# Reshaping a minibinder against a RibD family protein

The surface covered by this binder centres on a β-sheet rich in valine, leucine and alanine, bordered by helices and loops that carry several arginines. It belongs to a RibD family protein from Streptomyces, and the sequence shown may be a single domain of it.

Target sequence: MLDAATAWERLREIRTADEARAAGLEPDGDAGTGGERTRSPEVAELVERYLPLCLAGPRIAFAQLGQSLDGFIATRTGDADYVTGPADRRHLHRLRALADAVVVGAGTAVADDPRLTVRACTGDNPVRVVLDPRGRVPLDRGVFTDGAAPTLWVVGPDAA

The starting minibinder, 66 residues long: MQSIVIDDGIAETDNGTARLIKDDDTYRLELNYEIDGRQIYLDRVFPADDDDFDFDFELFVRNRRR

In silico complex, binder last:
Amino acid sequence: MLDAATAWERLREIRTADEARAAGLEPDGDAGTGGERTRSPEVAELVERYLPLCLAGPRIAFAQLGQSLDGFIATRTGDADYVTGPADRRHLHRLRALADAVVVGAGTAVADDPRLTVRACTGDNPVRVVLDPRGRVPLDRGVFTDGAAPTLWVVGPDAA
Amino acid sequence: MQSIVIDDGIAETDNGTARLIKDDDTYRLELNYEIDGRQIYLDRVFPADDDDFDFDFELFVRNRRR
């Protein structure tokens, strides 16, 4: 009976298996293979794609497949690194909406001037972390100027 | 906008701490920082050439409930 918009709103808040159960979104809560009204294909897709990420642990970092992740994403805390499937625009924005923060490097900030906001789905904008040890990112980039979300600029000592 | 200045070590502020540890061709970012009511915890190693931090993806961080 849950429509996709409501399912997405609930899913964004899920951090534990008990919360998923309470929201009617647990993994084995199949919409019924023959029933039209227990879980729509769209809700089933949301659960399949995002619930594992929501439940992955108290501390998780993730990225979407198709980005350059060569070699070196690792965690000292033992939390899983998670790489999701191929992106489309809505999937990218859903990832942003699930995140508390998004981290980008200086190169992307310079080249793409990305907003890093949630626009193709419902949800709050993440905090934007710009990793810029050399202070190379121009201060006219949207992440610094648009006021759409808090931004944390991480710089080295010579950037002032 | 807020900024944190890290000089081959640690920055401590009222909102939290950050460390940026350089090793050969990688950086390790340790971040435990509160902004806009959100606690951001990250401990990740990034590829880096020389002194530039240049990667072409968005890294998303999701932590425990605020």

Nothing here rests on a binding experiment: every structure and every outcome is a prediction.

Each candidate is made from the parent, the best design so far, and replaces it only by doing better. Mutated residues always belong to the binder, and the partners they touch belong to the target.

## 1. I6V+D7E+L59I

The binder's I6 lies against target V154, D7 against P157 and L59 against A61. What do three conservative mutations do here?

Predicted affinity hardly moves, and the parent stays. V6 and I59 lose their side-chain contacts but keep backbone hydrogen bonds to target V155 and V103, while E7 still meets P157. Strand pairing may matter more at positions 6 and 59 than exact side-chain shape.

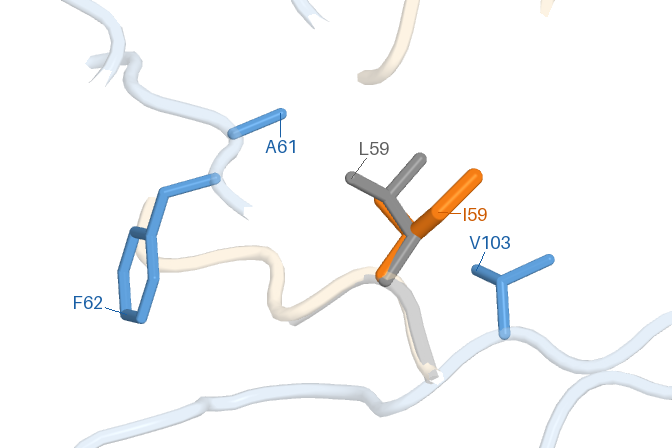
L59I beside target A61, F62 and V103, with the old side chain in gray, the new one in orange and target residues in blue. Throughout, dashed lines are the polar contacts of just the one model drawn; some don't hold up in repeat predictions, and the text doesn't count them.

## 2. M1G+I35N+F57I

M1 rests on target F144 and W153, I35 on V127 and P150, and F57 on Q67 and L69. How do smaller or more polar side chains fare?

The modelled interface deteriorates. G1 has no steady partner, N35 keeps only V127 and I57 only Q67. The binder's first strand also loses backbone bonds to target W153 and V155. Reduced hydrophobic cover is a plausible cause, though no one mutation can be blamed.

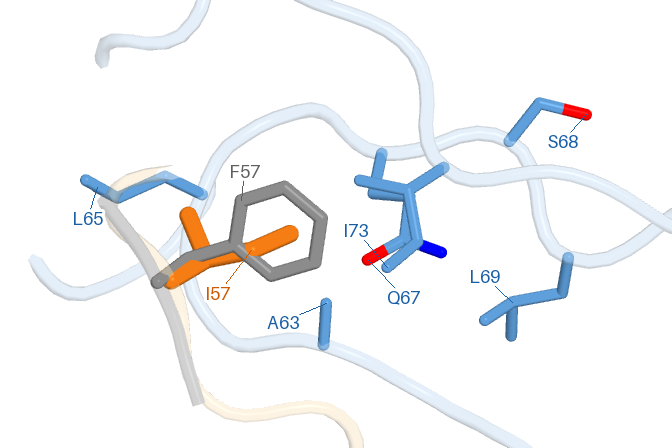
F57I among target A63, L65, Q67 and L69.

## 3. R38F+D52N+N63E

R38 hydrogen-bonds to the backbone of target D100 and N125, D52 forms salt bridges with R134 and R136, and N63 bonds through its backbone to R15 and D100. What follows when the charges are redistributed?

Predicted affinity falls sharply. F38 touches only V127, and N52 trades its salt bridges for a backbone bond to R136. E63 gains a salt bridge with target R59, apparently too little to compensate. Phenylalanine cannot donate hydrogen bonds as arginine does, which may be part of the cost.

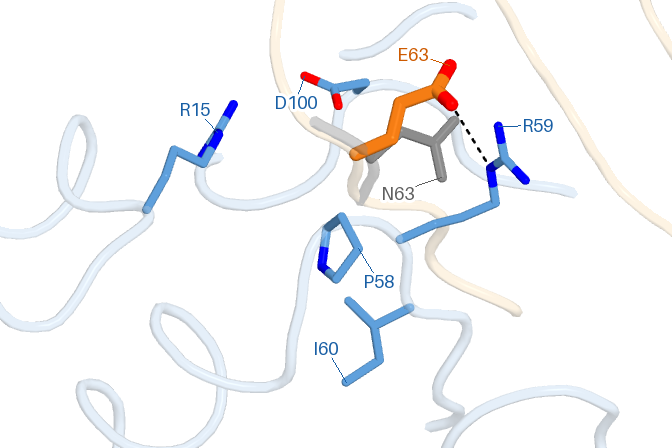
N63E near target R15, R59 and D100.

## 4. Q2E+I4E+E30M

Q2 pairs with the backbone of target T151 and W153, and I4 with W153 and V155 while touching L152. E30 has no steady partner. How does the first strand take to glutamates?

The calculation disfavors this candidate. The strand slips: E4 still touches L152 but now pairs with T151 and W153, and binder M1 leaves target F144 and W153. Placing a charge against a leucine probably contributes to the shift.

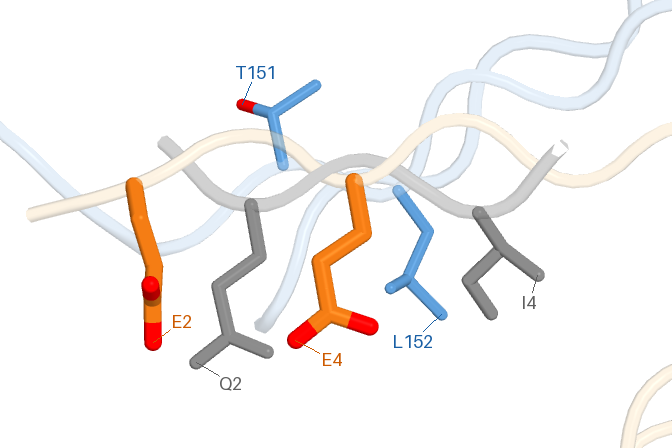
I4E and Q2E beside target T151 and L152, with the old binder laid onto the new pose.

## 5. S3R+R44K

S3 sits against target W153, while R44 touches T75 and forms a salt bridge with D81. What comes of adding one arginine and removing another?

The candidate draws level with the parent, which is kept. R3 touches W153 and V155 and bonds to the backbone of A159, whereas K44 holds nothing steadily. Gain and loss may cancel, or both may be minor.

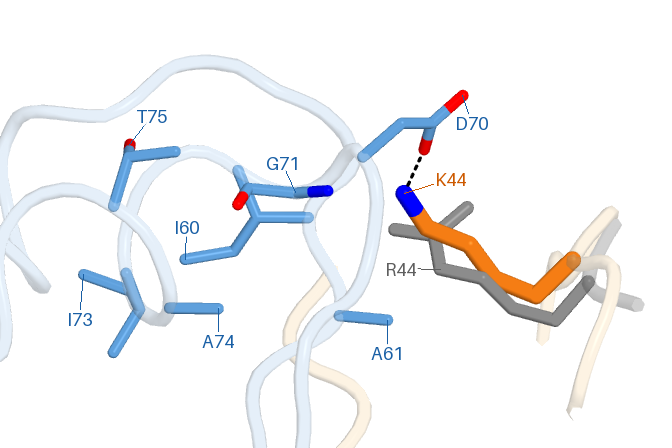
R44K with target I73, A74 and T75.

## 6. S3Q+N63L

Again S3 starts against target W153, and the backbone of N63 bonds to R15 and D100. Do glutamine and leucine suit these places?

Together they are expected to hurt. Yet Q3 adds a contact with V155, and L63 keeps its backbone bonds while reaching R59. Binder F55 does lose target V103, but that also happens in candidate 1 without penalty, so the contacts leave this result unexplained.

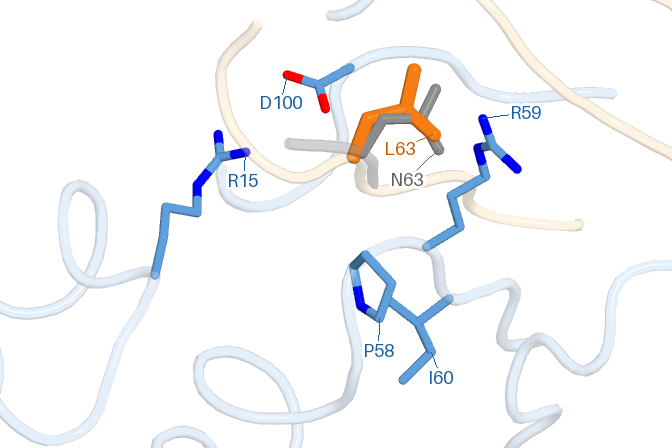
N63L alongside target R15, R59 and D100.

## 7. R44Y+F53D+F55D

F53 covers target L131 and P133, F55 lies across V103, V104, G105 and L131, and R44 pairs with D81. What happens when both rings become acids and the arginine a tyrosine?

The calculation sees little difference, so the parent stands. D53 has no steady contact and D55 only grazes T108. However, Y44 now meets L131, and binder Y27 and F46 reach target P133. Other aromatic residues may be covering the vacated patch.

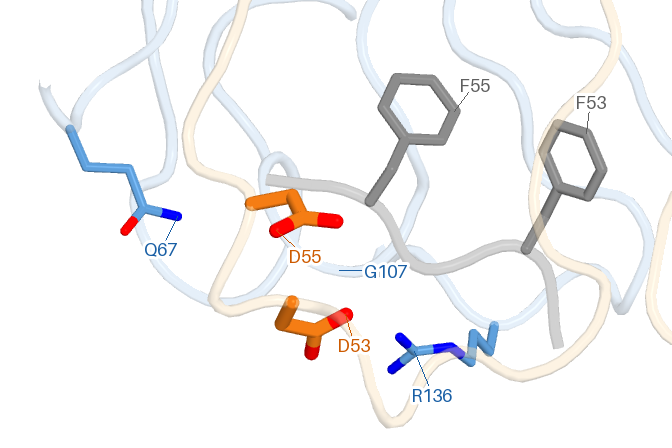
F55D and F53D near target Q67, G107 and R136, with the old binder laid onto the new pose.

## 8. V5L+D52Y+F53W

V5 touches target P157, D52 pairs with R134 and R136, and F53 lies on L131 and P133. Which way does added bulk move the prediction?

Predicted affinity falls. L5 shifts to V155 and W53 meets G105 and L131, but Y52 finds no steady partner. Binder D50 takes over the salt bridge from D51 to target R134. As in candidate 3, removing the acid at position 52 is a reasonable suspect.

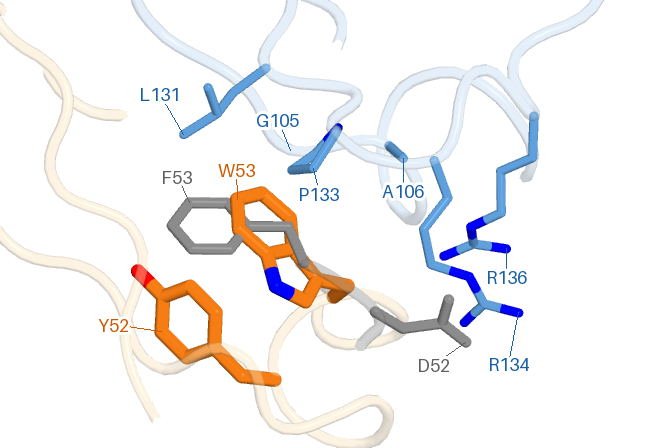
F53W and D52Y with target G105, L131, R134 and R136.

## 9. Q2M+Y41R+R62N

Q2 pairs with target T151 and W153, and Y41 touches R59 and T77. R62 reaches the backbone of target R12, I14 and L98, despite the like charge of R15 nearby. How does this set of replacements compare?

It is disfavored by the calculation. M2 preserves the pairing and R41 still touches R59, but N62 retains only I60, and binder R64 loses its backbone bond to target P58. Asparagine is probably too short for arginine's hydrogen bonds, and R41 may add repulsion.

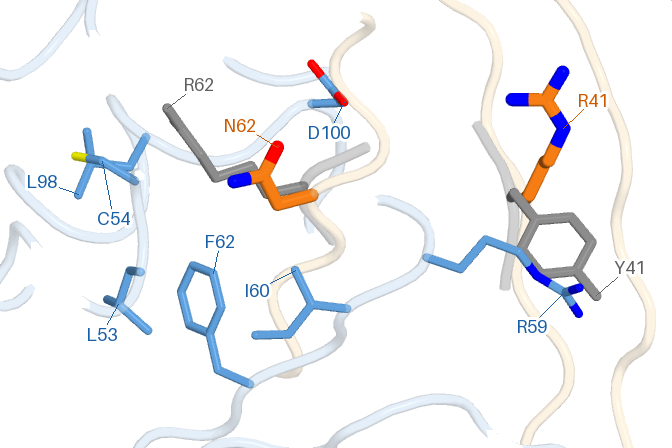
R62N and Y41R among target C54, R59, I60 and L98.

## 10. F53N+F55V

Both phenylalanines touch target L131, with F53 also on P133 and F55 along V103 to G105. What if small, uncharged residues take their place?

Predicted affinity holds about steady, and the parent remains. N53 lets go of the target and V55 merely brushes T108, while binder Y27 again reaches target P133. Together with candidate 7, this suggests that the rings are dispensable despite their extensive contacts.

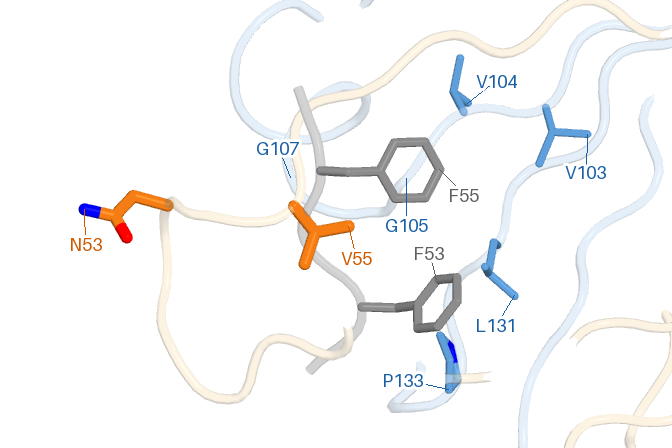
F55V and F53N beside target V103, G105, L131 and P133.

## 11. M1P+D51P+D56P

M1 touches target F144 and W153, D51 forms a salt bridge with R134, and D56 hydrogen-bonds to S68. What do prolines do at these loop positions?

The modelled interface is about as good as before, and nothing is carried forward. P1 keeps F144 and adds T151, while P51 and P56 only skim R134 and T108. The lost polar bonds may be worth little, or stiffer loops may offset them.

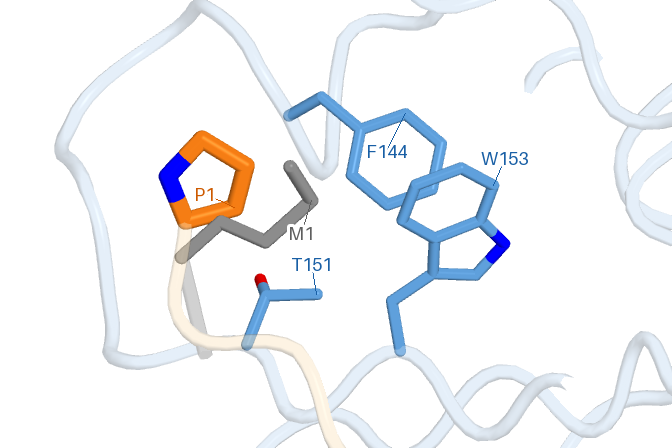
M1P next to target F144, T151 and W153.

## 12. R38P+N63V

R38 bonds to the backbone of target D100 and N125 and lies along P126 and V127, and N63 bonds to R15 and D100. How do nonpolar residues perform here?

The modelled interface deteriorates severely. V63 keeps the backbone bonds, but P38 has no steady contact, and binder I40 loses target V127. Both candidates lacking R38 fare much worse than the parent, which points to that arginine, although both also change N63.

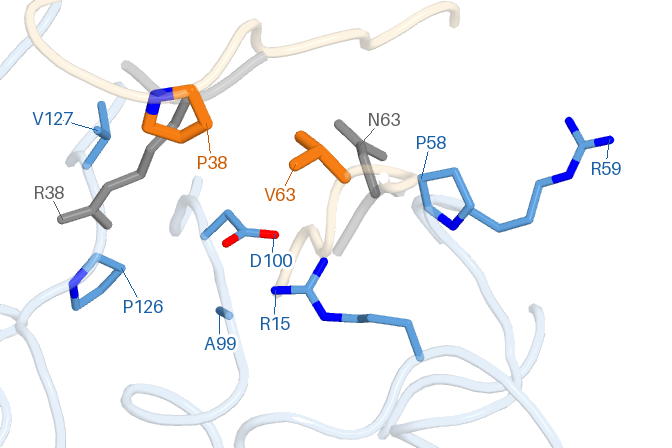
N63V and R38P with target R15, D100, P126 and V127.

## 13. E30N+D54Q

E30 makes no steady contact, and D54 only brushes target G107 and T108. Does removing their charges register?

The prediction is essentially unchanged, leaving the parent in place. Neither N30 nor Q54 engages the target, so these charges seem to contribute little in this parent.

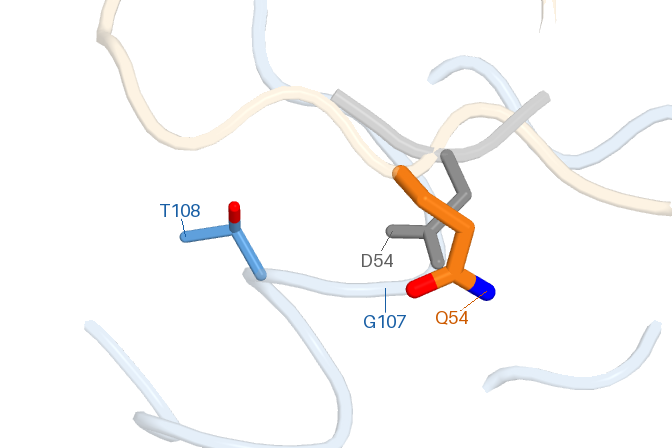
D54Q near target G107 and T108.

## 14. Y41F+F53Y

Y41 touches target R59 and T77, and F53 covers L131 and P133. What results when one ring loses a hydroxyl and the other gains one?

The calculation has no clear preference, and the parent is retained. F41 keeps R59, while Y53 leaves its patch for faint contact with R134 and R136. Binder Y27 once more meets target P133, perhaps compensating.

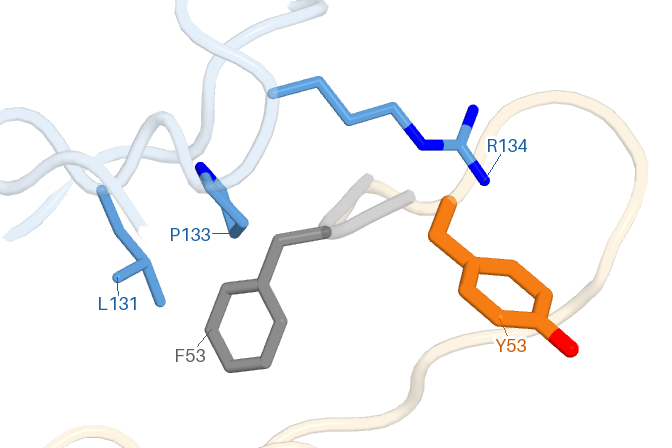
F53Y beside target L131, P133 and R134.

## 15. D51P+F53L+F57Y

D51 pairs with target R134, F53 lies on L131 and P133, and F57 touches Q67 and L69. Where do three mutations in one loop lead?

Predicted affinity rises, and this candidate becomes the parent. P51 grazes P133, L53 rests against it, and Y57 moves onto target A63 and L65. The loop may sit better against the sheet, but the credit belongs to the set, since no mutation is tested alone.

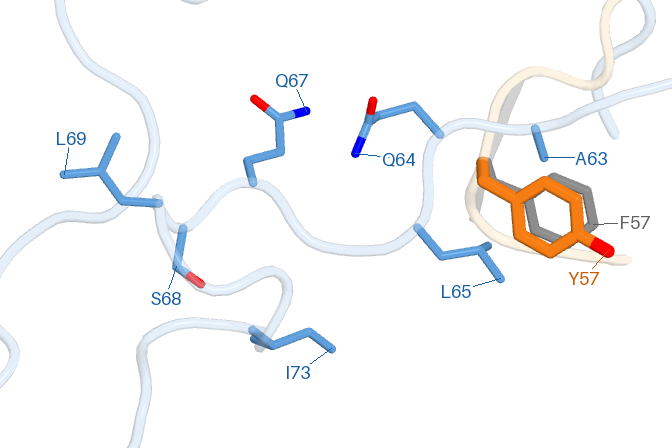
F57Y among target A63, L65, Q67 and L69.

## 16. Q2N+V5S+L31E

In the new parent, Q2 pairs with target T151 and W153, V5 touches G156 and P157, and L31 meets L152. How does a more polar trio fare?

The calculation strongly disfavors it, and the parent stays. N2 and S5 keep only faint contacts, E31 just skims V103 and V129, and binder I4 loses both target L152 and its backbone bond to W153. A charge facing this hydrophobic surface, together with frayed strand pairing, is the likely cause.

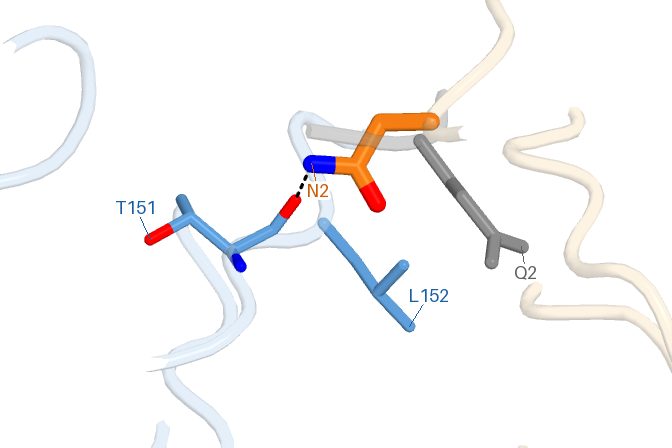
Q2N next to target T151 and L152.

## 17. I4L+D56P

I4 touches target L152 and V154 while pairing with W153 and V155, and D56 in this parent only grazes T108. What do an isomer and a proline bring?

The modelled interface improves, so both mutations pass into the parent. L4 keeps L152 and the pairing but gives up V154, and P56 still only grazes T108. The contacts do not explain the gain. Proline might steady this version of the loop, although it brings no evident benefit in candidate 11.

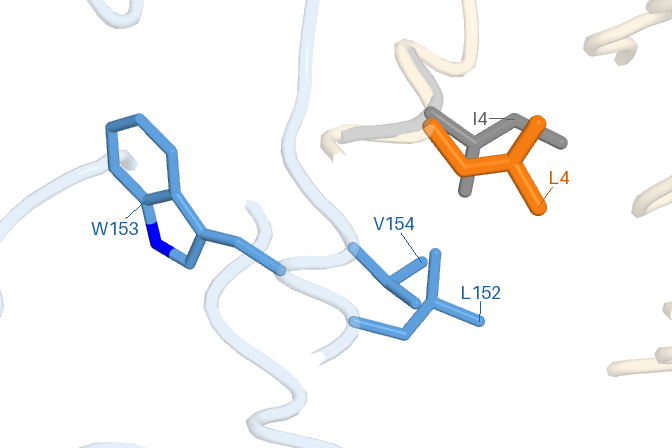
I4L against target L152, W153 and V154.

## 18. E58F+L59V

E58 forms a salt bridge with target R96 and touches V102 and L116, while L59 meets A61 and V103. How does a ring, with a smaller neighbour, compare with the acid?

This pair is expected to hurt and is dropped. F58 adds contacts with V104, T108 and P114 and a backbone bond to Q64, but the salt bridge is gone, and V59 loses A61. Since losing A61 is tolerated in candidate 1, the missing charge pair is the likelier cost.

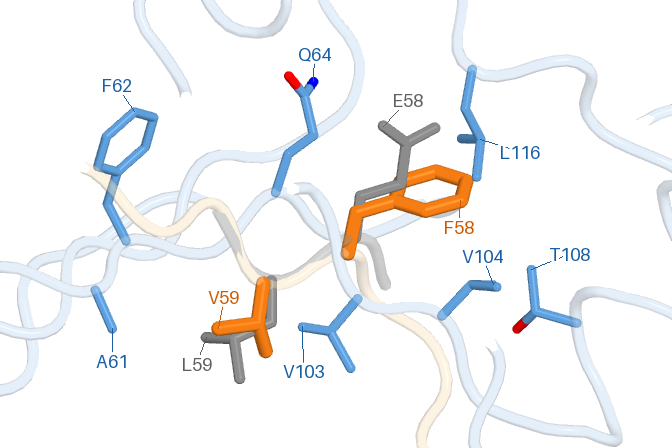
E58F and L59V with target A61, Q64, V103, V104 and L116.

## 19. M1P+S3R+D36A

M1 rests on target F144 and W153, S3 on W153 and D36 on P150. What happens when two mutations seen earlier join an alanine?

Predicted affinity falls. P1 touches F144 and T151, R3 touches W153 and V155, and A36 keeps P150. Elsewhere, binder R38 loses target P126, and binder D54 loses the contact with target G105 and the salt bridge with R136 that it has in this parent. These indirect losses may matter, but D36A cannot be singled out.

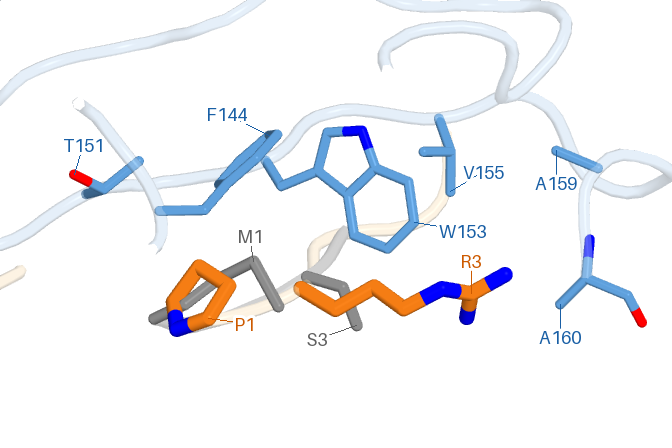
S3R and M1P near target F144, T151, W153 and V155.

## What this target wants from a binder

The best design is candidate 17, which carries I4L+D51P+F53L+D56P+F57Y and is favored by the calculation over the start.

Its sequence: MQSLVIDDGIAETDNGTARLIKDDDTYRLELNYEIDGRQIYLDRVFPADDPDLDFPYELFVRNRRR

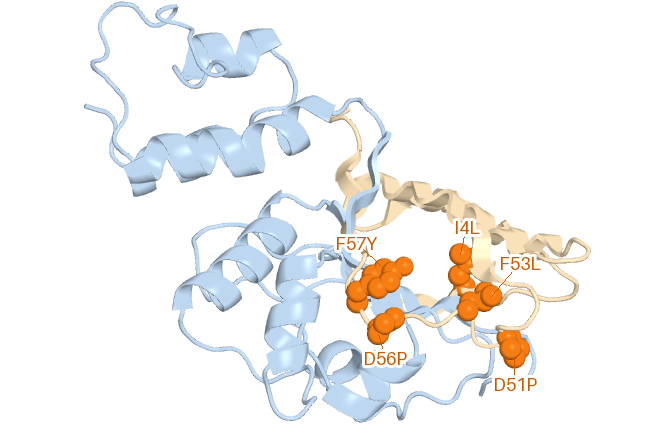
The whole final complex, with the target in pale blue, the binder in pale orange and side chains that differ from the start as orange spheres.

The predictions favor a binder that pairs with the target's strands in two places. Binder residues 2 to 6 run along target T151 to V155, and residues 59 to 62 bond to the strands holding target I60 and V103. Hydrophobic side chains accompany this pairing: binder L4 and L31 on target L152, I35 on V127, and the unmutated F60 among F62, L95 and V102.

Around that core, the calculation appears to prefer arginines at binder positions 38 and 62, long enough to reach the target's backbone, and acids at 52 and 58, facing target R134, R136 and R96. It also leans toward keeping Q2 and N63. These preferences are inferred from mutations made in groups.

The binder's loop leaves room for change. Positions 53 and 55 need not be aromatic, and the favored combination has prolines at 51 and 56, leucine at 53 and tyrosine at 57. The predictions argue against acids at positions 4 and 31, against loosening the first strand, and against trading the polar anchors at 38, 52 and 58 for aromatic bulk, even where the larger residue touches more of the target.